Target, bacterial regulatory protein RecX: MAQQTCLDYALHYISRYPKTESELKIKLMQKGYFSNDIEKAMNILKEKKFLSDELFVESYVRSELMNKGKPPIAIIKKLQEKGADKHLIMKIIKQNEEDVNSGVRERIKKEIASYKKRGEEGFDIIQKLMRKGYRLGDIKDVINNK

Starting minibinder, 64 residues: SALLRLMLERVAAAMAGDPSVAAAIGGDEEDGKDDSPAFIEDYQEQALRRLQRQQREEERRARQ

Computed backbone of the complex, before any changes:
Amino acid sequence: MAQQTCLDYALHYISRYPKTESELKIKLMQKGYFSNDIEKAMNILKEKKFLSDELFVESYVRSELMNKGKPPIAIIKKLQEKGADKHLIMKIIKQNEEDVNSGVRERIKKEIASYKKRGEEGFDIIQKLMRKGYRLGDIKDVINNK
Amino acid sequence: SALLRLMLERVAAAMAGDPSVAAAIGGDEEDGKDDSPAFIEDYQEQALRRLQRQQREEERRARQ
């Protein structure tokens, strides 16, 4: 890259597009930077806490699980595909367990109401929610607690 | 602290949709297509808060 240092490119890039350490490394390699330059840039960004898998997973869990209530197993799988460590993912989910459970239950409520409005019945609703990745126990808890 | 100020400027520009960020990274806009705007915004806000906290700590120590 004739006009940009590896650090300058990486800084612009992750300011716009949040990335895990694994994803950023792959991107910088794809841009053609040398391994030494990549390592130096990533170490600087990590030292300043600007590149952080913990921040990435915290933000992803907050937006996708707590606020949107997406199926946890799908989100865990997606985060692993992005290169986040499974122990880190499970730690952060556990630390936010109450808010995650609340978000998931709220989403299940909305989905059930939507299915019922379209004329669907309880068993078919359960099957559809399970296909999306929701746990049977969570679905039953919402149905039984109203 | 010059690097910290640069990092703050980059995050703030990205959050504001400053075209200089898109120009600096070329045609890599497709790389974030699968990420939700809510996730991106939350990450950027938390990153900005972390950097601002670091800056305030540097300023506090300089005033002692």
């Amino acid at each position: 890259m004739a006009q940009q240092t590896c650090l300058d490119y990486a800084l612009h890039y992750i300011s716009r597009y949040p990335k895990t350490e694994s994803e950023l490394k792959i991107k910088l390699m794809q841009k053609g930077y040398f391994s030494n330059d990549i390592e130096k840039a990533m170490n600087i960004l990590k030292e300043k806490k600007f590149l952080s898998d913990e921040l990435f997973v915290e933000s992803y869990v907050r937006s996708e699980l707590m606020n949107k209530g997406k199926p946890p197993i799908a989100i865990i799988k997606k985060l692993q595909e992005k290169g986040a460590d499974k122990h880190l993912i499970m730690k952060i989910i556990k630390q936010n367990e109450e808010d995650v459970n609340s978000g998931v239950r709220e989403r299940i409520k909305k989905e059930i109401a939507s299915y019922k409005k379209r004329g669907e019945e309880g068993f078919d609703i359960i099957q559809k929610l399970m296909r999306k990745g929701y746990r049977l126990g969570d679905i039953k808890d919402v149905i039984n607690n109203k | 602290s010059a690097l910290l100020r640069l990092m703050l400027e980059r995050v703030a520009a990205a959050m504001a949709g400053d075209p200089s960020v898109a120009a600096a990274i070329g045609g890599d806009e497709e790389d974030g297509k699968d990420d939700s705007p809510a996730f991106i915004e939350d990450y950027q806000e938390q990153a900005l808060r972390r950097l601002q906290r670091q800056q305030r700590e540097e300023e506090r120590r300089a005033r002692q």

All structures and outcomes here are computed predictions, plausible but unverified by measurement.

## Variant 1

True or false: is Ala14Leu/Asp28Tyr predicted to bind less tightly than the parent sequence, here the starting design?

Prediction: True. The binder's Asp28 hydrogen-bonds to target Tyr9 and forms salt bridges with Lys27 and Lys31, whereas tyrosine only grazes target Tyr17. Binder Leu14 reaches target Arg16 as well as Ser15. Either change could be responsible, and neither is kept.

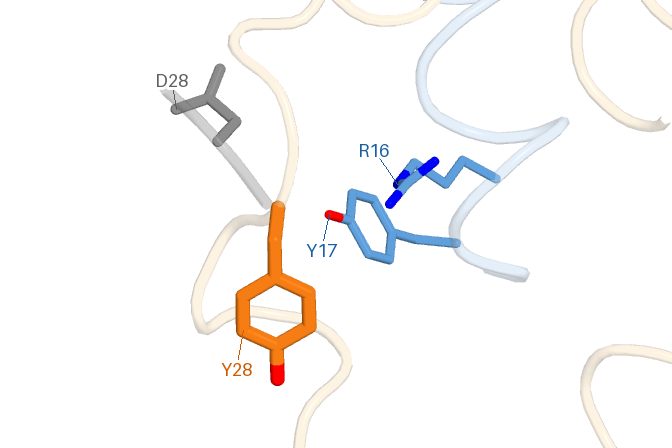
Asp28Tyr, with the old binder overlaid on the new pose, the old side chain gray, the new one orange, and target Arg16 and Tyr17 blue. The close-ups each come from a single predicted structure, whose polar contacts are dashed; only those that persist from model to model count as bonds in the text.

## Variant 2

May I ask whether Ala47Leu is bad news for binding?

Prediction: No, it's good news. In the binder's fourth helix, alanine touches only target Phe50, while leucine spans Phe50 and Leu55. Fuller hydrophobic packing seems to outweigh a hydrogen bond and a salt bridge lost nearby. This becomes the parent sequence.

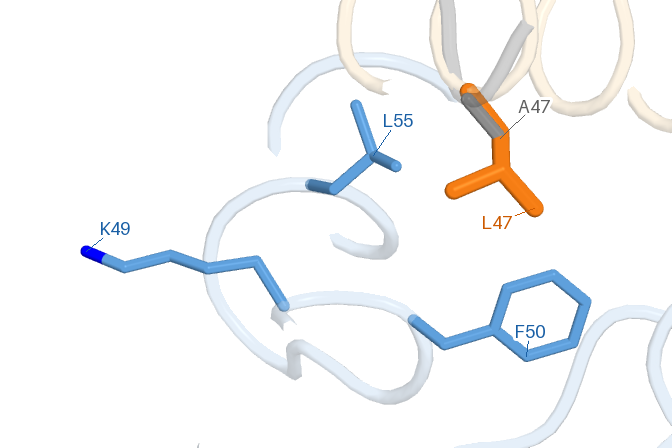
Ala47Leu beside target Lys49, Phe50 and Leu55.

## Variant 3

Which verdict describes the effect of Ser20Ala/Asp35Gln?

Prediction: Improvement. Binder loop residue 35 trades a salt bridge with target Lys82 for a hydrogen bond to the backbone of Pro18. Binder residue 20 has no lasting contact in either form, though its contribution cannot be excluded. Both changes are kept.

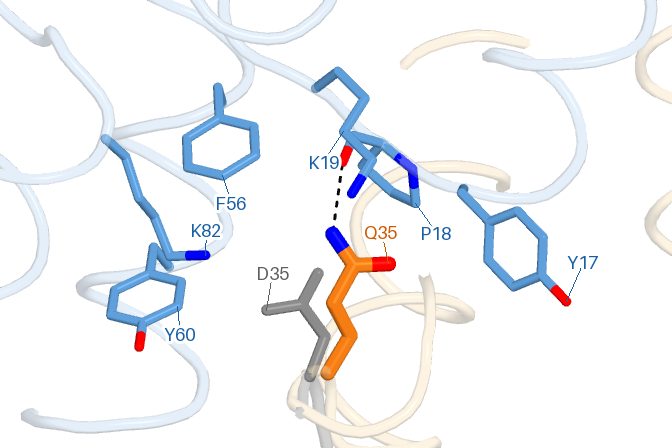
Asp35Gln with target Pro18, Lys19 and Lys82.

## Variant 4

A quick check on Gln44Arg: gain, loss, or wash?

Prediction: Loss. Arginine retains glutamine's hydrogen bond to the backbone of target Ser15, and also bonds to and lies against target Arg16. Bringing two positive charges together may cost more than these contacts return. The binder keeps Gln44.

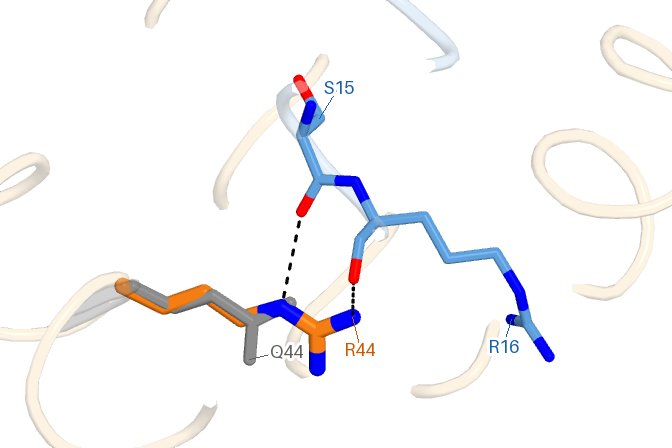
Gln44Arg beside target Ser15 and Arg16.

## Variant 5

Where does Phe39Ile/Leu51Gln stand relative to the parent sequence?

Prediction: Far behind, and it is dropped. In the parent, Phe39 nestles among target Pro18, Phe56, Ser59 and Tyr60, and Leu51 rests on target Phe50. The variant cannot be placed reliably, so its contacts are unknown. Disturbing two hydrophobic anchors is a plausible cause.

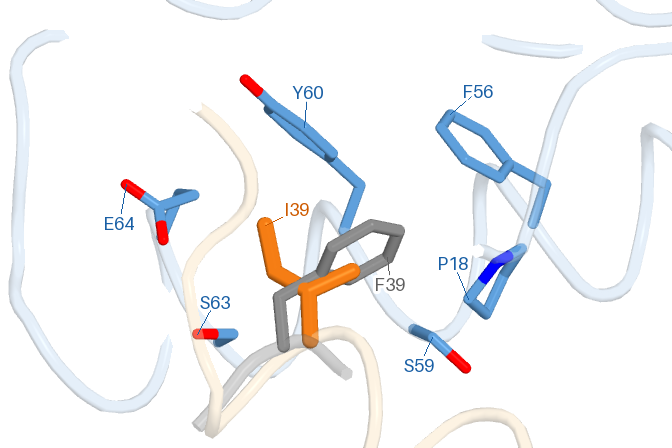
Phe39Ile with target Pro18, Phe56, Ser59 and Tyr60.

## Variant 6

True or false: is Asp28Ile/Gln35Lys expected to bind less tightly than the parent sequence?

Prediction: True. Isoleucine gives up aspartate's bonds to target Tyr9 and Lys27 and merely brushes Tyr17. Lysine loses glutamine's bond to target Pro18 and puts a positive charge near target Lys19. Both probably suit this basic surface poorly, and neither is kept.

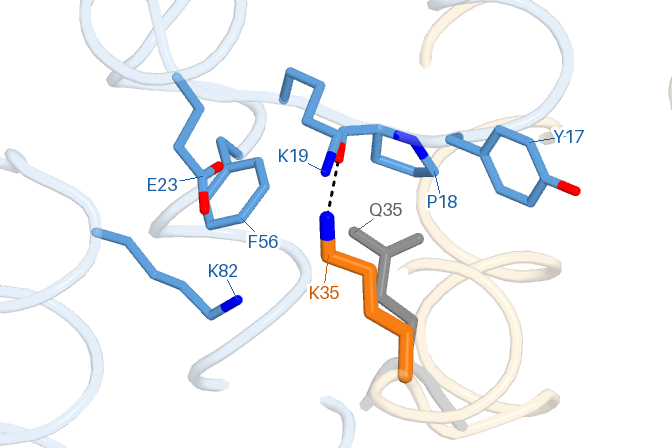
Gln35Lys with target Tyr17, Pro18 and Lys19.

## Variant 7

Is Ala14Leu on its own bad news for binding?

Prediction: Yes, very bad news. Alanine sits against target Ser15, and leucine extends to Arg16. Contacts shift along the binder's first helix, which loses its packing against target Lys48 and its salt bridge to Asp8. The extra bulk may displace the helix, whose contacts also shift in variant 1. Alanine stays.

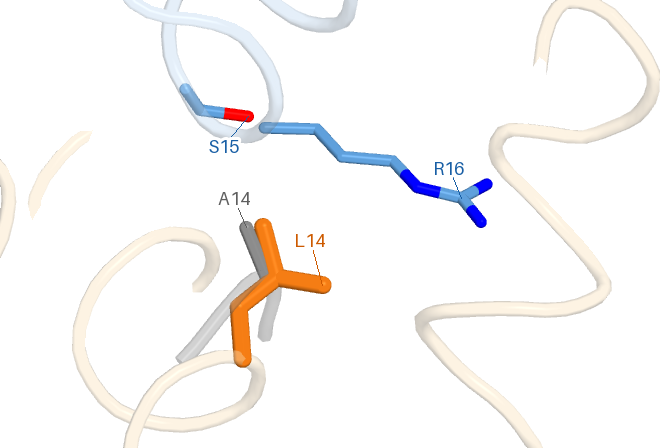
Ala14Leu beside target Ser15 and Arg16.

## Variant 8

What comes of Leu8Val/Gly26Glu?

Prediction: Improvement. Neither position, one in the first helix and one in a loop, holds a contact with the target before or after. Binder Asp28 gains packing against target Tyr13, but the contacts do not really explain the result. Both changes join the parent sequence.

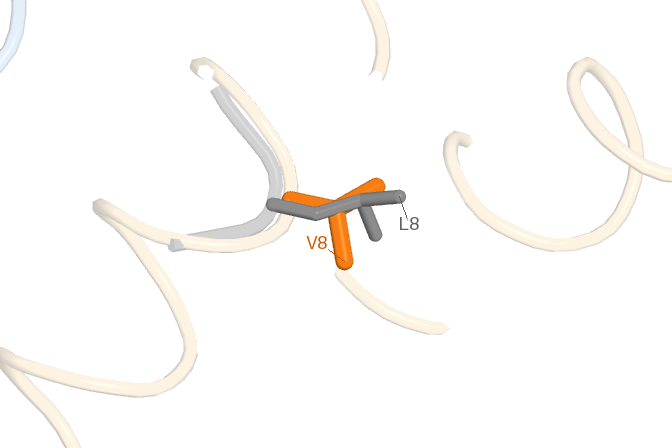
Leu8Val, with no target residue close enough to draw.

## Variant 9

Now Gln55Leu: gain, loss, or wash?

Prediction: Loss. Neither side chain engages the target from this position late in the fourth helix. The binder's first helix gains contacts with target Leu11 and Phe50 and loses others with His12 and Lys48, leaving the cause unclear. Glutamine stays.

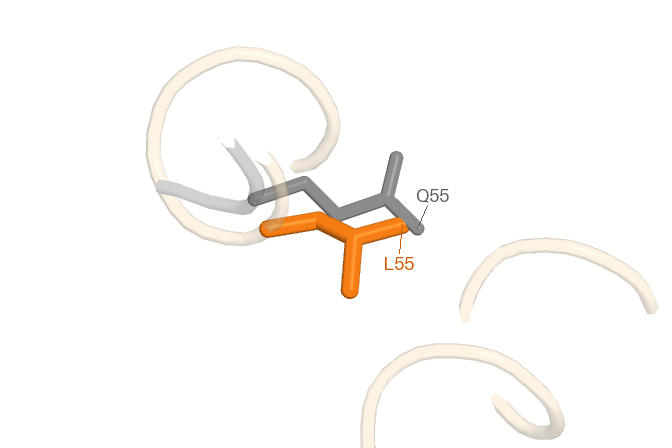
Gln55Leu, with no target residue close enough to draw.

## Variant 10

Where would you place Asp28Asn/Gln35Ile relative to the parent sequence?

Prediction: Behind, so it is set aside. Asparagine resembles aspartate in shape yet keeps none of its contacts with target Tyr9, Tyr13, Lys27 and Lys31, suggesting that charge matters. However, binder residue 35 also swaps its bond to target Pro18 for packing against Tyr17, which may contribute.

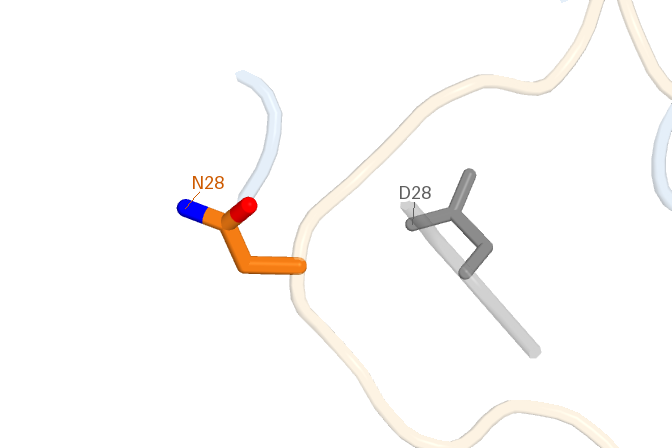
Asp28Asn, with the old binder overlaid on the new pose and no target residue close enough to draw.

## Variant 11

True or false: is Asp31Arg/Leu47Ile predicted to bind less tightly than the parent sequence?

Prediction: True, by a wide margin. Binder Asp31 bonds to target Tyr13, Lys27 and the Lys19 backbone, and arginine retains none of this. Binder Ile47 still meets target Phe50 and Leu55, so charge reversal is the likelier cause, though it is not tested alone. Neither change is kept.

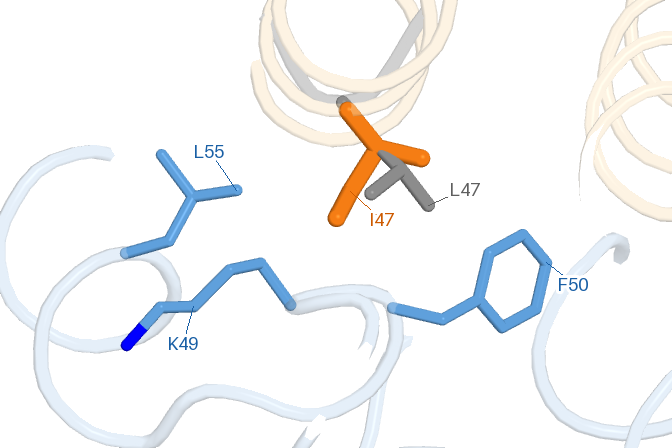
Leu47Ile beside target Lys49, Phe50 and Leu55.

## Variant 12

Would you say Ile25Val is bad news for binding?

Prediction: No, neither good nor bad. In the binder's second helix, the shorter valine loses touch with target Tyr9 and Arg16 but retains His12, Tyr13 and Tyr17. These rings apparently supply enough packing. The parent sequence is unchanged.

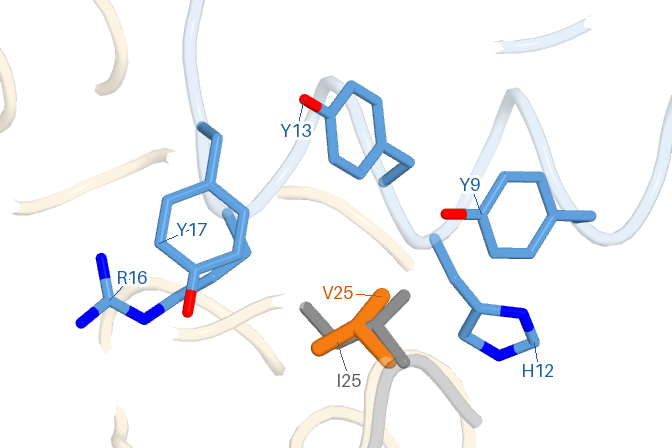
Ile25Val among target Tyr9, His12, Tyr13, Arg16 and Tyr17.

## Variant 13

What verdict gives the binding consequence of Met15Arg/Ile25Val?

Prediction: None. Valine makes the same reduced set of contacts, and binder residue 15 has no stable partner on the target as methionine or arginine. Binder Ala24 loses its backbone hydrogen bond to target Gln4 at little apparent cost. Neither change is adopted.

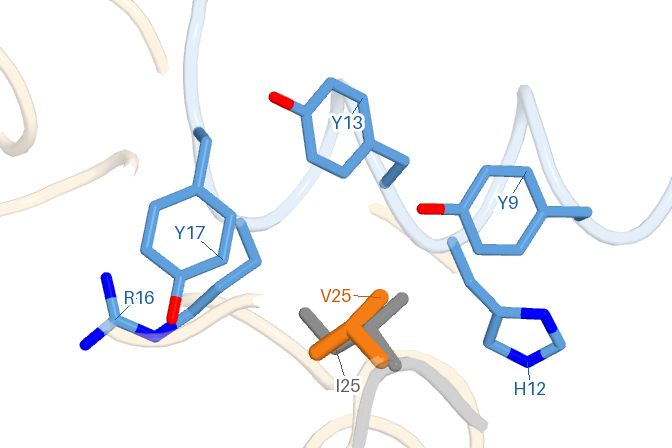
Ile25Val with target His12, Tyr13 and Tyr17.

## Variant 14

A quick check on Ile25Val/Leu48His: gain, loss, or wash?

Prediction: Wash. Valine again meets the same target rings. Binder residue 48 makes no persistent contact as leucine or histidine, which may be why the swap is tolerated. The parent sequence stands.

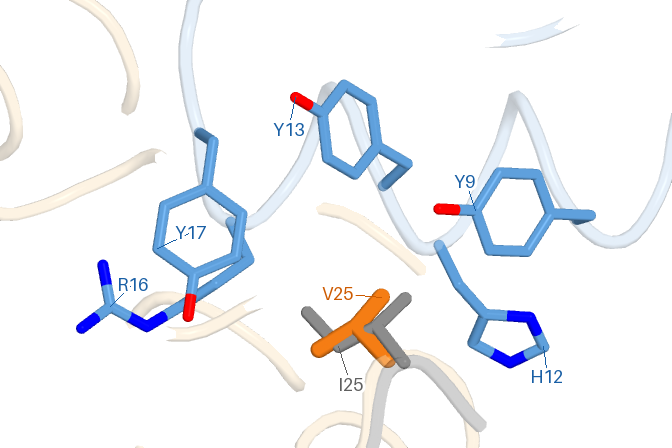
Ile25Val beside target His12, Tyr13 and Tyr17.

## Variant 15

Can you tell me where Leu47Met/Leu51Val stands against the parent sequence?

Prediction: Far behind, and it is discarded. Methionine still touches target Phe50 and Leu55, while valine retains Phe50 and adds Lys49, so these contacts alone do not explain the drop. The new shapes may fit less snugly, and the binder's first helix also rearranges its contacts.

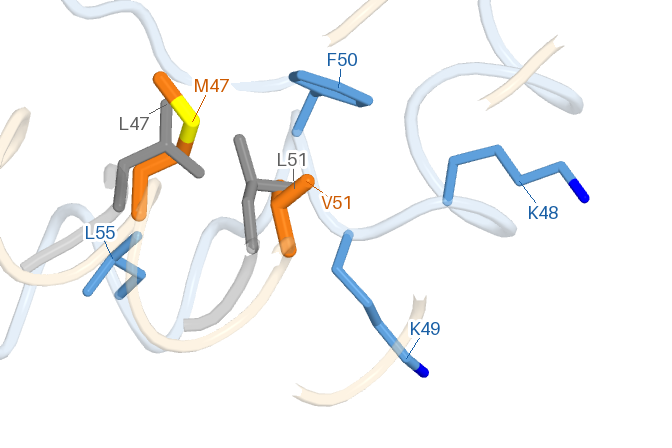
Leu47Met/Leu51Val with target Lys48, Lys49, Phe50 and Leu55.

## Variant 16

True or false: is Asp28Phe/Ser36Asn expected to bind less tightly than the parent sequence?

Prediction: True. Phenylalanine lies against target Tyr13, Tyr17 and Lys27 but cannot supply aspartate's salt bridges or hydrogen bond, and binder Asp31 loses contacts too. Asparagine preserves serine's bonds to target Glu64 and Lys68, so suspicion falls mainly on the lost aspartate. Neither change is kept.

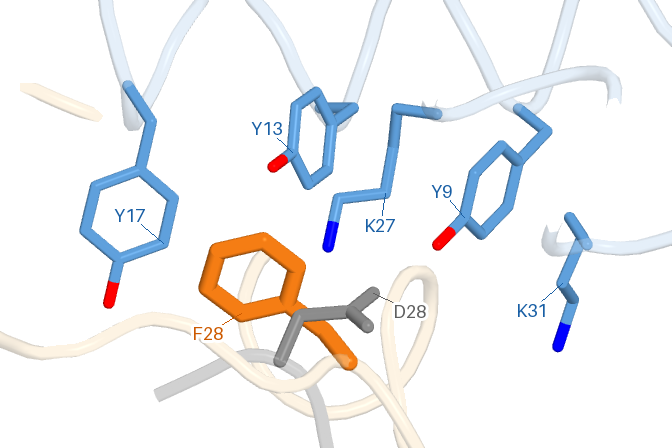
Asp28Phe among target Tyr9, Tyr13, Tyr17, Lys27 and Lys31.

## Variant 17

May I ask whether Val11Gln/Gln44Ile is bad news for binding?

Prediction: Yes, very bad news. Binder residue 11 leaves target Phe50 and bonds to the Ser15 backbone, while binder residue 44 loses its own bond there and only skims the surface. Exchanging polar and hydrophobic character may mismatch either site or both. The variant is dropped.

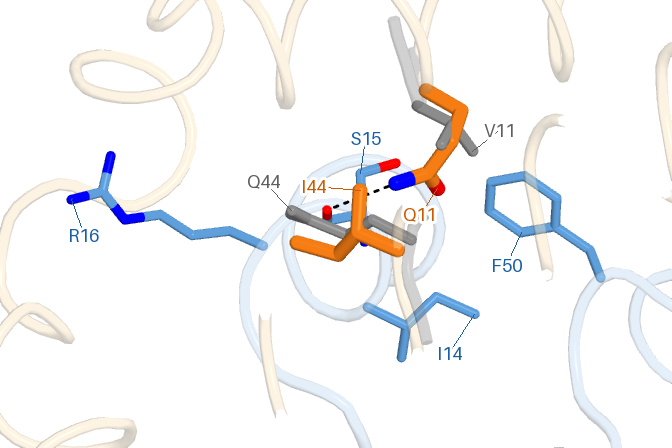
Val11Gln/Gln44Ile with target Ile14, Ser15, Arg16 and Phe50.

## Variant 18

Which verdict sums up Leu47Pro?

Prediction: Decline, and a large one. Proline retains target Phe50 but loses Leu55, and binder Met7 also parts from Phe50. Lacking a backbone amide hydrogen, proline probably distorts the fourth helix as well. Leucine stays.

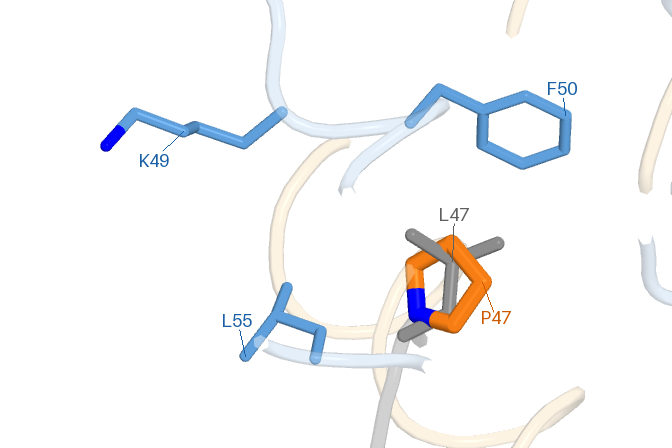
Leu47Pro beside target Lys49, Phe50 and Leu55.

## What RecX wants from a binder

The best design is variant 8, which carries Leu8Val/Ser20Ala/Gly26Glu/Asp35Gln/Ala47Leu. It is predicted to bind far better than the start, with a confidently modelled interface.

Final sequence: SALLRLMVERVAAAMAGDPAVAAAIEGDEEDGKDQSPAFIEDYQEQLLRRLQRQQREEERRARQ

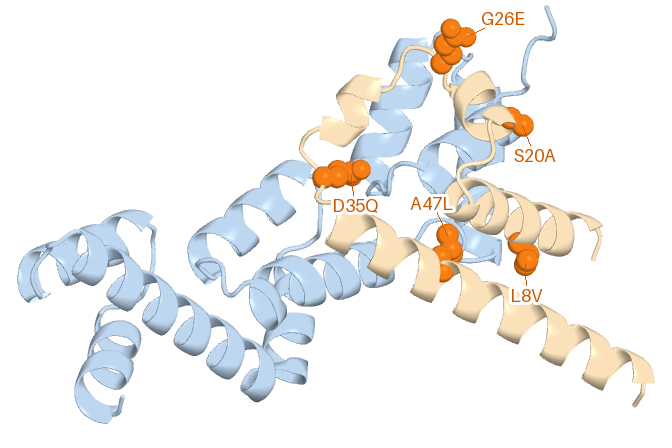
The whole final complex, with the target pale blue, the binder pale orange, and side chains that differ from the start as orange spheres.

The predictions favor a well-fitted hydrophobic face on the binder's fourth helix. Leu47, the only change shown to help on its own, covers target Phe50 and Leu55. Binder Val11 and Leu51 also meet Phe50, while binder Phe39 and Tyr43 lie against target Pro18 and Phe56. Shape seems to matter here, since even the conservative Leu47Met/Leu51Val pair fares badly.

They also favor aspartates at binder positions 28 and 31, facing the target's lysines and tyrosines. Every variant replacing either falls behind, although each carries a second change. Neutral glutamines suit binder positions 35 and 44, where they hydrogen-bond to the target backbone. Position 14 does better small, and position 25 accepts isoleucine or valine.

The predictions argue against positive charge at binder positions 31, 35 and 44, bulk at 14, and proline at 47. Positions without direct contacts deserve checking too, since changes there can raise or lower predicted binding.